Designing a minibinder against a HEPN domain protein

The binder covers a helical face of a HEPN domain-containing protein from Methanobacteriaceae. Tyrosines, a small alanine and a serine lie across this surface, among lysines, arginines and glutamates. Against it, the 92-residue starting design sets several strands and their loops.

Target sequence: MDEVTALFNKAKNKLKNSKVLYEHGGYGDSVTLSYYAMFLSAKTLLIKRKCKFGKTHQNLIKEFSRVYVHEDTFDYNIYKYLASTQYLREEVDYNPIDRIDERIAKQKINQAEKFIKESEKFI

Starting binder: MTRYVVSMEGVSAERVKEILEELAKLRRKELGIKDARVYEDEDLGLLMIVAYPDFIVYSSKTKRMQIDNEEAAEFIKKRLEELGAKVKVEKQ

In silico complex, binder last:
């Protein structure tokens, strides 16, 4: 209970901070925090159900999709935001060419907001 | 968990999408997974099949595909080679 509440609050704080970075032109960092808002929300839900998951981000996301999307009612279209944003974060780390502009950063904030709202249905 | 990275040359994103649609159709037919479809993120240049049990992401910008299972990797490699693409597969 305390761990679940604390972790979900951490996810919401990541979203809050992503908006602050966006407002100050830190678009790449804003996308990173929007990703972590979605990722920590998914992790929170897995921990709430005492699910086991692998150590990598991709393994965790795959287990989340099994438990909450395939076997439950988490909206598939909202889940996809996490998958695409995880890939974007990996590409930025691998490729130093920064393609993150204001439009993409704003889009990812909106997606993270929807992801957290959908996650609240399962808390 | 085994991850495969497939790098390719000489094939368009449209042809890659067709191959992914074939795989998605097999998943729907064999496993009954209605969400097994190709999702396109045009802004990021991505083609994805991310409905469980798959986690497959292709980037048209890098010409690389990440694939989370051997069966899918073998299917995609074979189809790319049939189209004459130059293919490199790395297991992680």

Every structure and every effect on binding here comes from computation, so each is a plausible guess and none is a measurement. All changes are in the binder, and each mutant is built on and compared with the incumbent, the best design so far.

What does T2->S do? It is predicted to be harmless, and the starting design remains the incumbent. Neither threonine nor serine makes steady contact with the target from this loop, so the missing methyl group has no interaction to take with it.

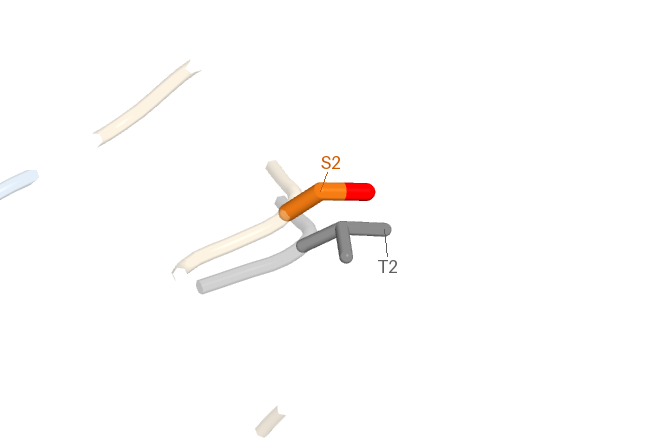
T2->S, with no target residue near enough to draw; close-ups show the old side chain in gray, the new one in orange and target residues in blue. In every panel, a dashed line is a polar contact in that particular model; the description keeps to bonds found in a majority of the models.

What about Y39->E, on the second strand? Predicted affinity is much higher, and this mutant becomes the incumbent. The tyrosine simply rests against target K80. Glutamate keeps that contact, adds a salt bridge to it, and both packs against and hydrogen-bonds to target Y76, which binder R37 now touches too. Pairing the lysine with an opposite charge probably explains much of the gain.

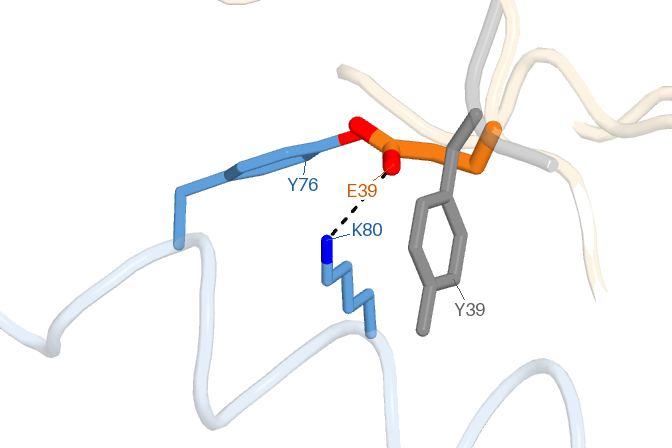
Y39->E beside target Y76 and K80.

How does M48->H fare on the third strand? The predicted effect is strongly negative. Methionine lies against target S84, whereas with histidine the model finds no convincing placement for the binder. A rigid, polar ring may be unable to fill a space that suits a flexible, oily chain.

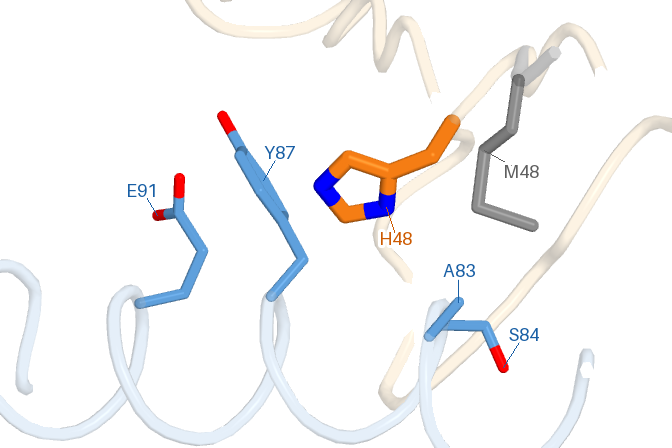
M48->H, laid onto the incumbent's pose, with target A83, S84, Y87 and E91.

Suppose two loop positions change together, as in D35->H + Y52->E? This is expected to hurt badly. Binder position 35 leaves target Y76 to hydrogen-bond with S65 and touch H70. Binder Y52, which spreads over target K62, R66 and H70, gives way to a glutamate with only a salt bridge to K62. That charge pair may be poor payment for a ring's broad contact, though either change could be responsible.

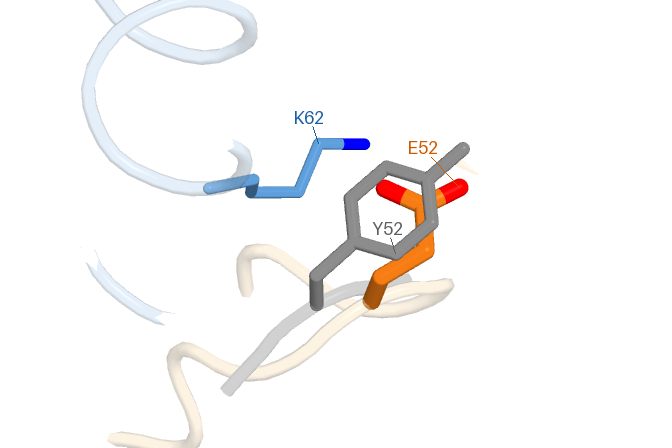
Y52->E near target K62, with the old binder laid onto the new pose.

What happens with L46->I + F55->W? The pair is predicted to be helpful, and both changes enter the incumbent. Isoleucine sits on target Y87 just as leucine does. At binder position 55, phenylalanine touches target Q58, I61 and A83, while tryptophan lies against Q86 and Y87 and donates a hydrogen bond to the backbone of A83. The larger ring with its NH is a tempting explanation, but neither change is tested alone.

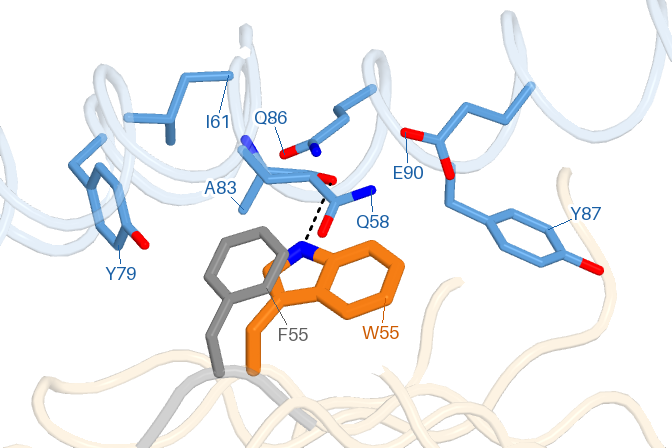
F55->W among target Q58, I61, A83, Q86 and Y87.

And L44->N + Y52->N? Predicted affinity is far lower, and no reliable pose emerges. In the incumbent, binder L44 covers target L88, and binder Y52 covers target K62, S65, R66 and H70. Small, polar asparagines presumably replace little of that buried surface, but the two losses cannot be separated.

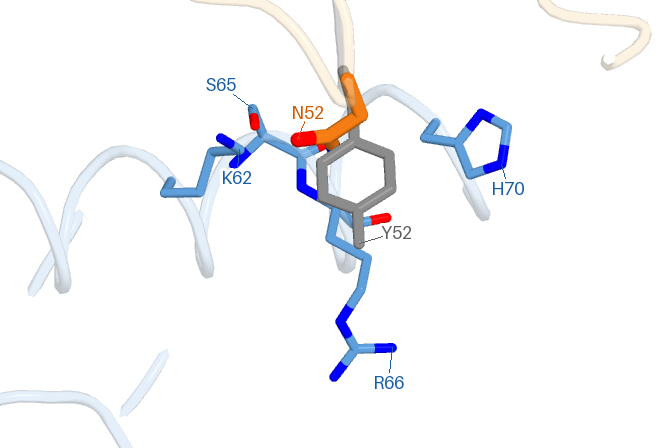
Y52->N, laid onto the incumbent's pose, with target K62, S65, R66 and H70.

Where does Y52->N + W55->Y lead? To a sharply negative predicted effect, again without a dependable complex. Besides giving up the ring at binder position 52, this mutant removes the tryptophan that meets target A83, Q86 and Y87. Suspicion falls on position 52, since every mutant so far that replaces its tyrosine fares badly, although each carries a second change.

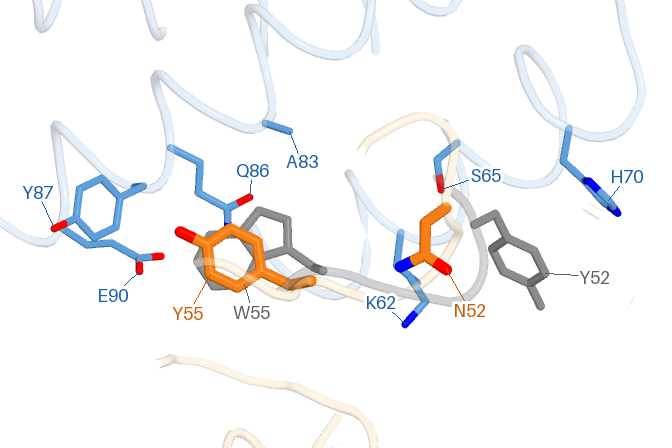
Y52->N + W55->Y, laid onto the incumbent's pose, with target K62, S65, H70, A83, Q86 and Y87.

Does I33->D make a difference? It is predicted to be very harmful, leaving the model unsure where the binder sits. The isoleucine only grazes target H70, so the contacts do not explain this. Perhaps it supports the binder's own loop in a way that a charged residue cannot.

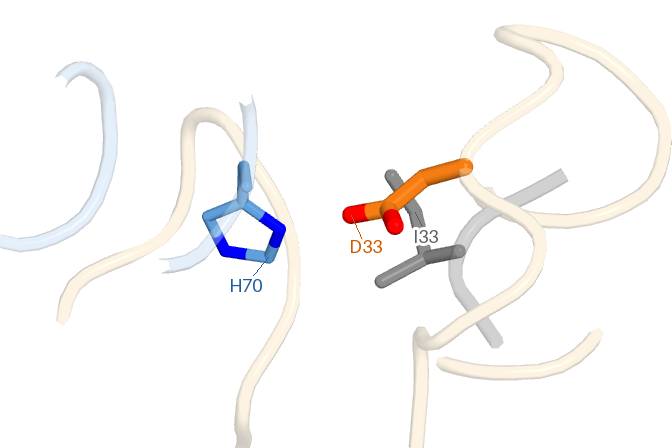
I33->D next to target H70.

What comes of D43->L? Predicted affinity rises, and the leucine is carried into the new incumbent. Aspartate forms a salt bridge with target R103 and a hydrogen bond with Q107. Leucine forfeits both, but nestles against R103, I104 and Q107. Arginine and glutamine have hydrocarbon stems, and together with the isoleucine these seem to offer a greasy patch worth more than the polar bonds.

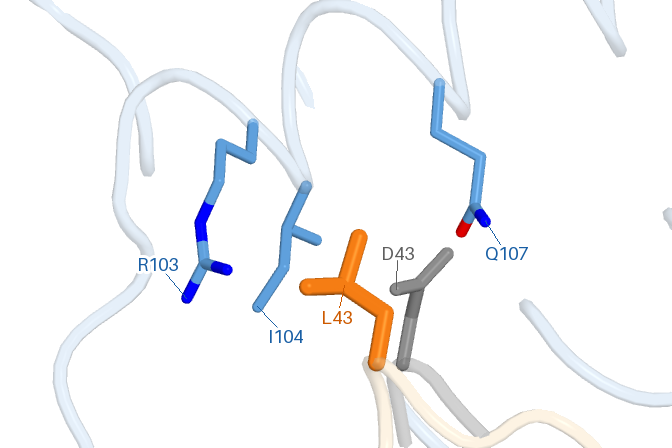
D43->L with target R103, I104 and Q107.

How about D35->V? The predicted effect is large and negative. Aspartate lies against target Y76, while valine merely brushes V69, H70 and Y76. Binder E39 also loses its hydrogen bond to target Y76, and binder V50 its contact with that ring. The aspartate may therefore help hold this region in register, which would also fit the earlier histidine mutant.

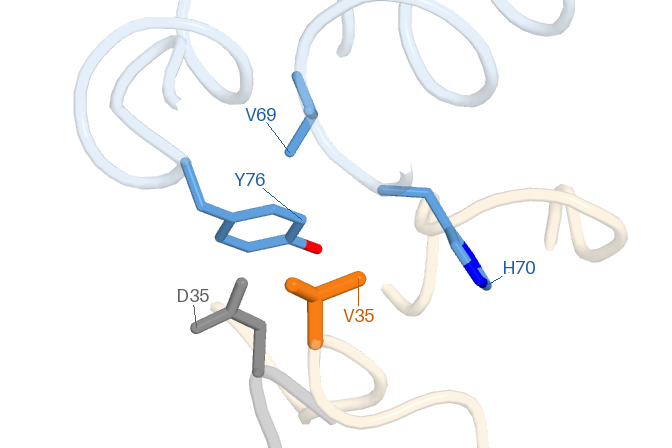
D35->V near target V69, H70 and Y76.

What should we expect from P53->L + Q66->K? Much lower predicted affinity, with no trustworthy pose. The backbone of binder P53 hydrogen-bonds to target K62, whereas binder Q66 only skims target Y87, E90 and E91. Proline may fix the loop's shape for that bond, but the lysine cannot be cleared of blame.

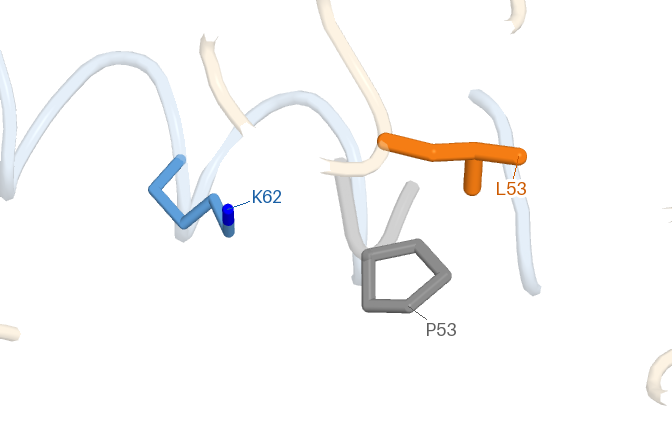
P53->L, laid onto the incumbent's pose, with target K62.

What does the model make of V50->Y? It is expected to hurt considerably. Valine fits among target Y76, Y79, K80 and A83, and its backbone hydrogen-bonds to Y79. Tyrosine touches K80, A83 and S84 instead, abandoning both target tyrosines, and binder E39 lets go of target Y76. The ring is probably too large for this niche.

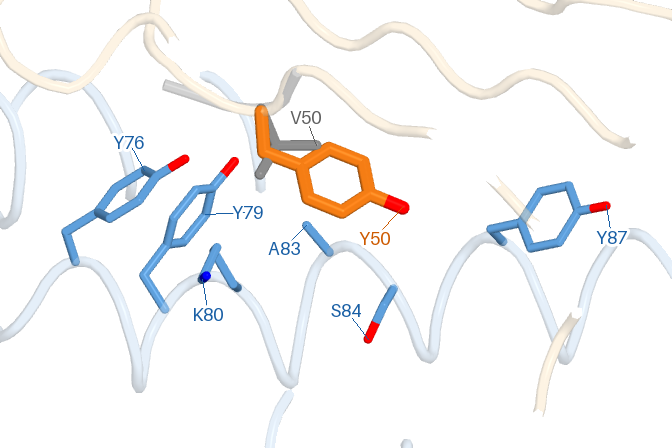
V50->Y among target Y76, Y79, K80, A83 and S84.

Does A13->D, in the first helix, matter? Predicted affinity is essentially unchanged, so the incumbent stays. Neither residue has a lasting contact with the target. A hydrogen bond appears elsewhere, between binder W55 and target Q86, without evident benefit.

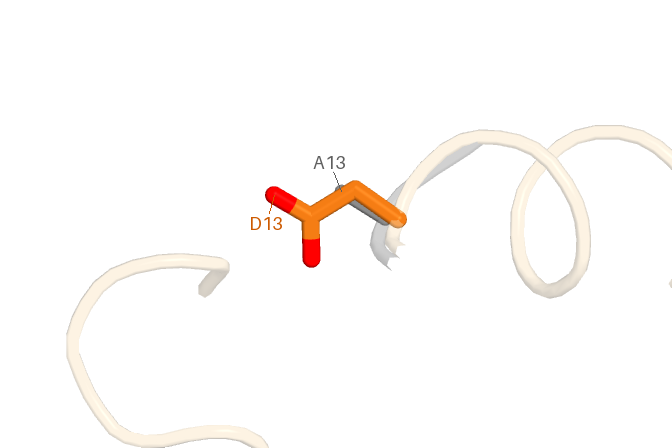
A13->D, with no target residue near enough to draw.

What follows from E39->D + S59->N? The predicted effect is neutral, and neither change is kept. The shorter acid retains the salt bridge to target K80 and the hydrogen bond to Y76, though it no longer packs against that ring. Asparagine hydrogen-bonds to target Y87, which serine scarcely reaches. Either acid appears able to serve, unless a loss and a gain are cancelling.

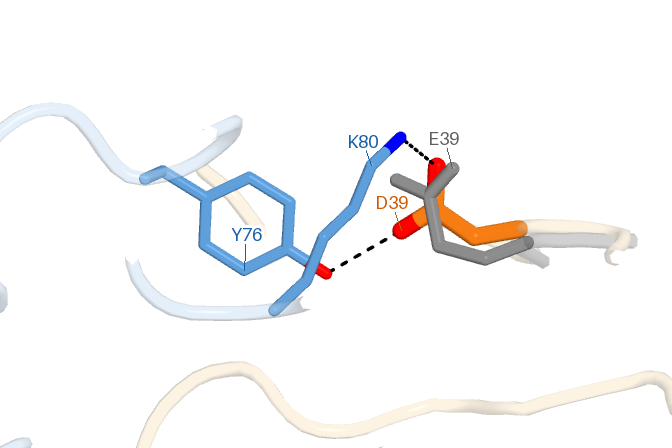
E39->D beside target Y76 and K80.

How does W55->Y + R64->K compare? It is predicted to be harmless but no improvement, and the incumbent stands. Here tryptophan contacts target A83, Q86 and Y87, and tyrosine only Q86, while binder Q66 picks up target Y87 and E91. Binder position 64 has no steady contact either way. Since tyrosine is tolerated at 55, Y52->N becomes the likelier culprit in their earlier pairing.

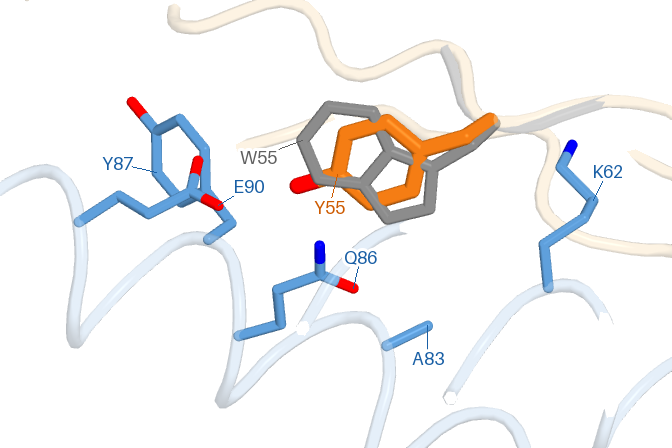
W55->Y with target A83, Q86 and Y87.

And V50->F? Predicted affinity drops steeply. Phenylalanine preserves the backbone hydrogen bond to target Y79, but like tyrosine it trades valine's packing against Y76 and Y79 for S84, and binder E39 again parts from target Y76. With or without a hydroxyl the result is similar, which points to bulk as the problem.

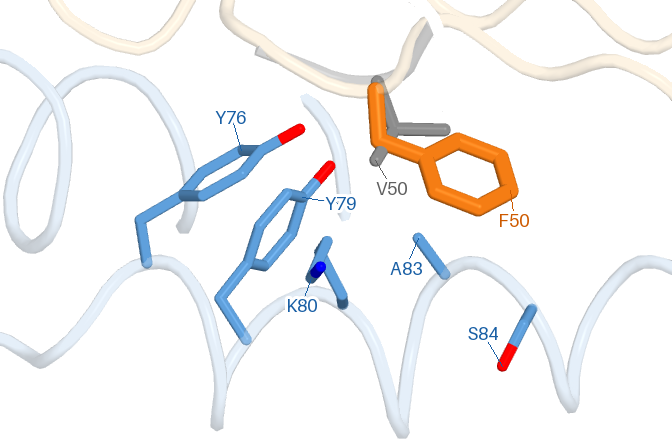
V50->F among target Y76, Y79, K80, A83 and S84.

What is the effect of L43->F? It is predicted to be severely harmful. Leucine's fit against target R103, I104 and Q107 gives way to a complex the model cannot place with confidence. Both residues are hydrophobic, and even aspartate is accommodated here, so the ring's size or shape is the likely obstacle.

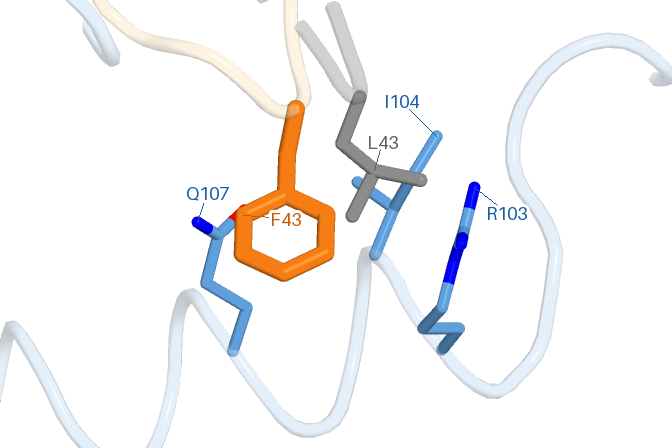
L43->F with target R103, I104 and Q107.

The best design overall thus carries Y39->E + D43->L + L46->I + F55->W. Its predicted affinity is far higher than that of the start, and its interface is modelled with confidence.

Final binder: MTRYVVSMEGVSAERVKEILEELAKLRRKELGIKDARVEEDELLGILMIVAYPDWIVYSSKTKRMQIDNEEAAEFIKKRLEELGAKVKVEKQ

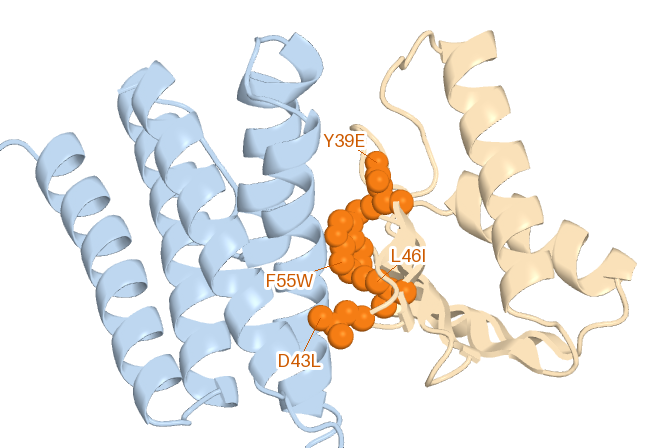
The final complex, with the target in pale blue, the binder in pale orange and side chains that differ from the start as orange spheres.

So what does this target want? The predictions favor an acid at binder position 39, facing target K80 and Y76, and a leucine at 43, against target R103, I104 and Q107. They favor a compact valine at 50 and a flexible methionine at 48, over target S84. Isoleucine at 46 and tryptophan at 55, both on target Y87, are supported as a pair, and tyrosine also seems acceptable at 55.

The predictions also favor keeping binder D35 by target Y76 and leaving binder I33 alone. On evidence from paired changes only, they favor binder Y52 across target K62, S65, R66 and H70, binder P53 by target K62, and binder L44 on target L88. Salt bridges from binder R3 to target E90 and binder D68 to target K62 remain in the model, untested. What they warn against is an aromatic ring at 43 or 50, histidine at 48, valine at 35, aspartate at 33 and, probably, a small polar residue at 52.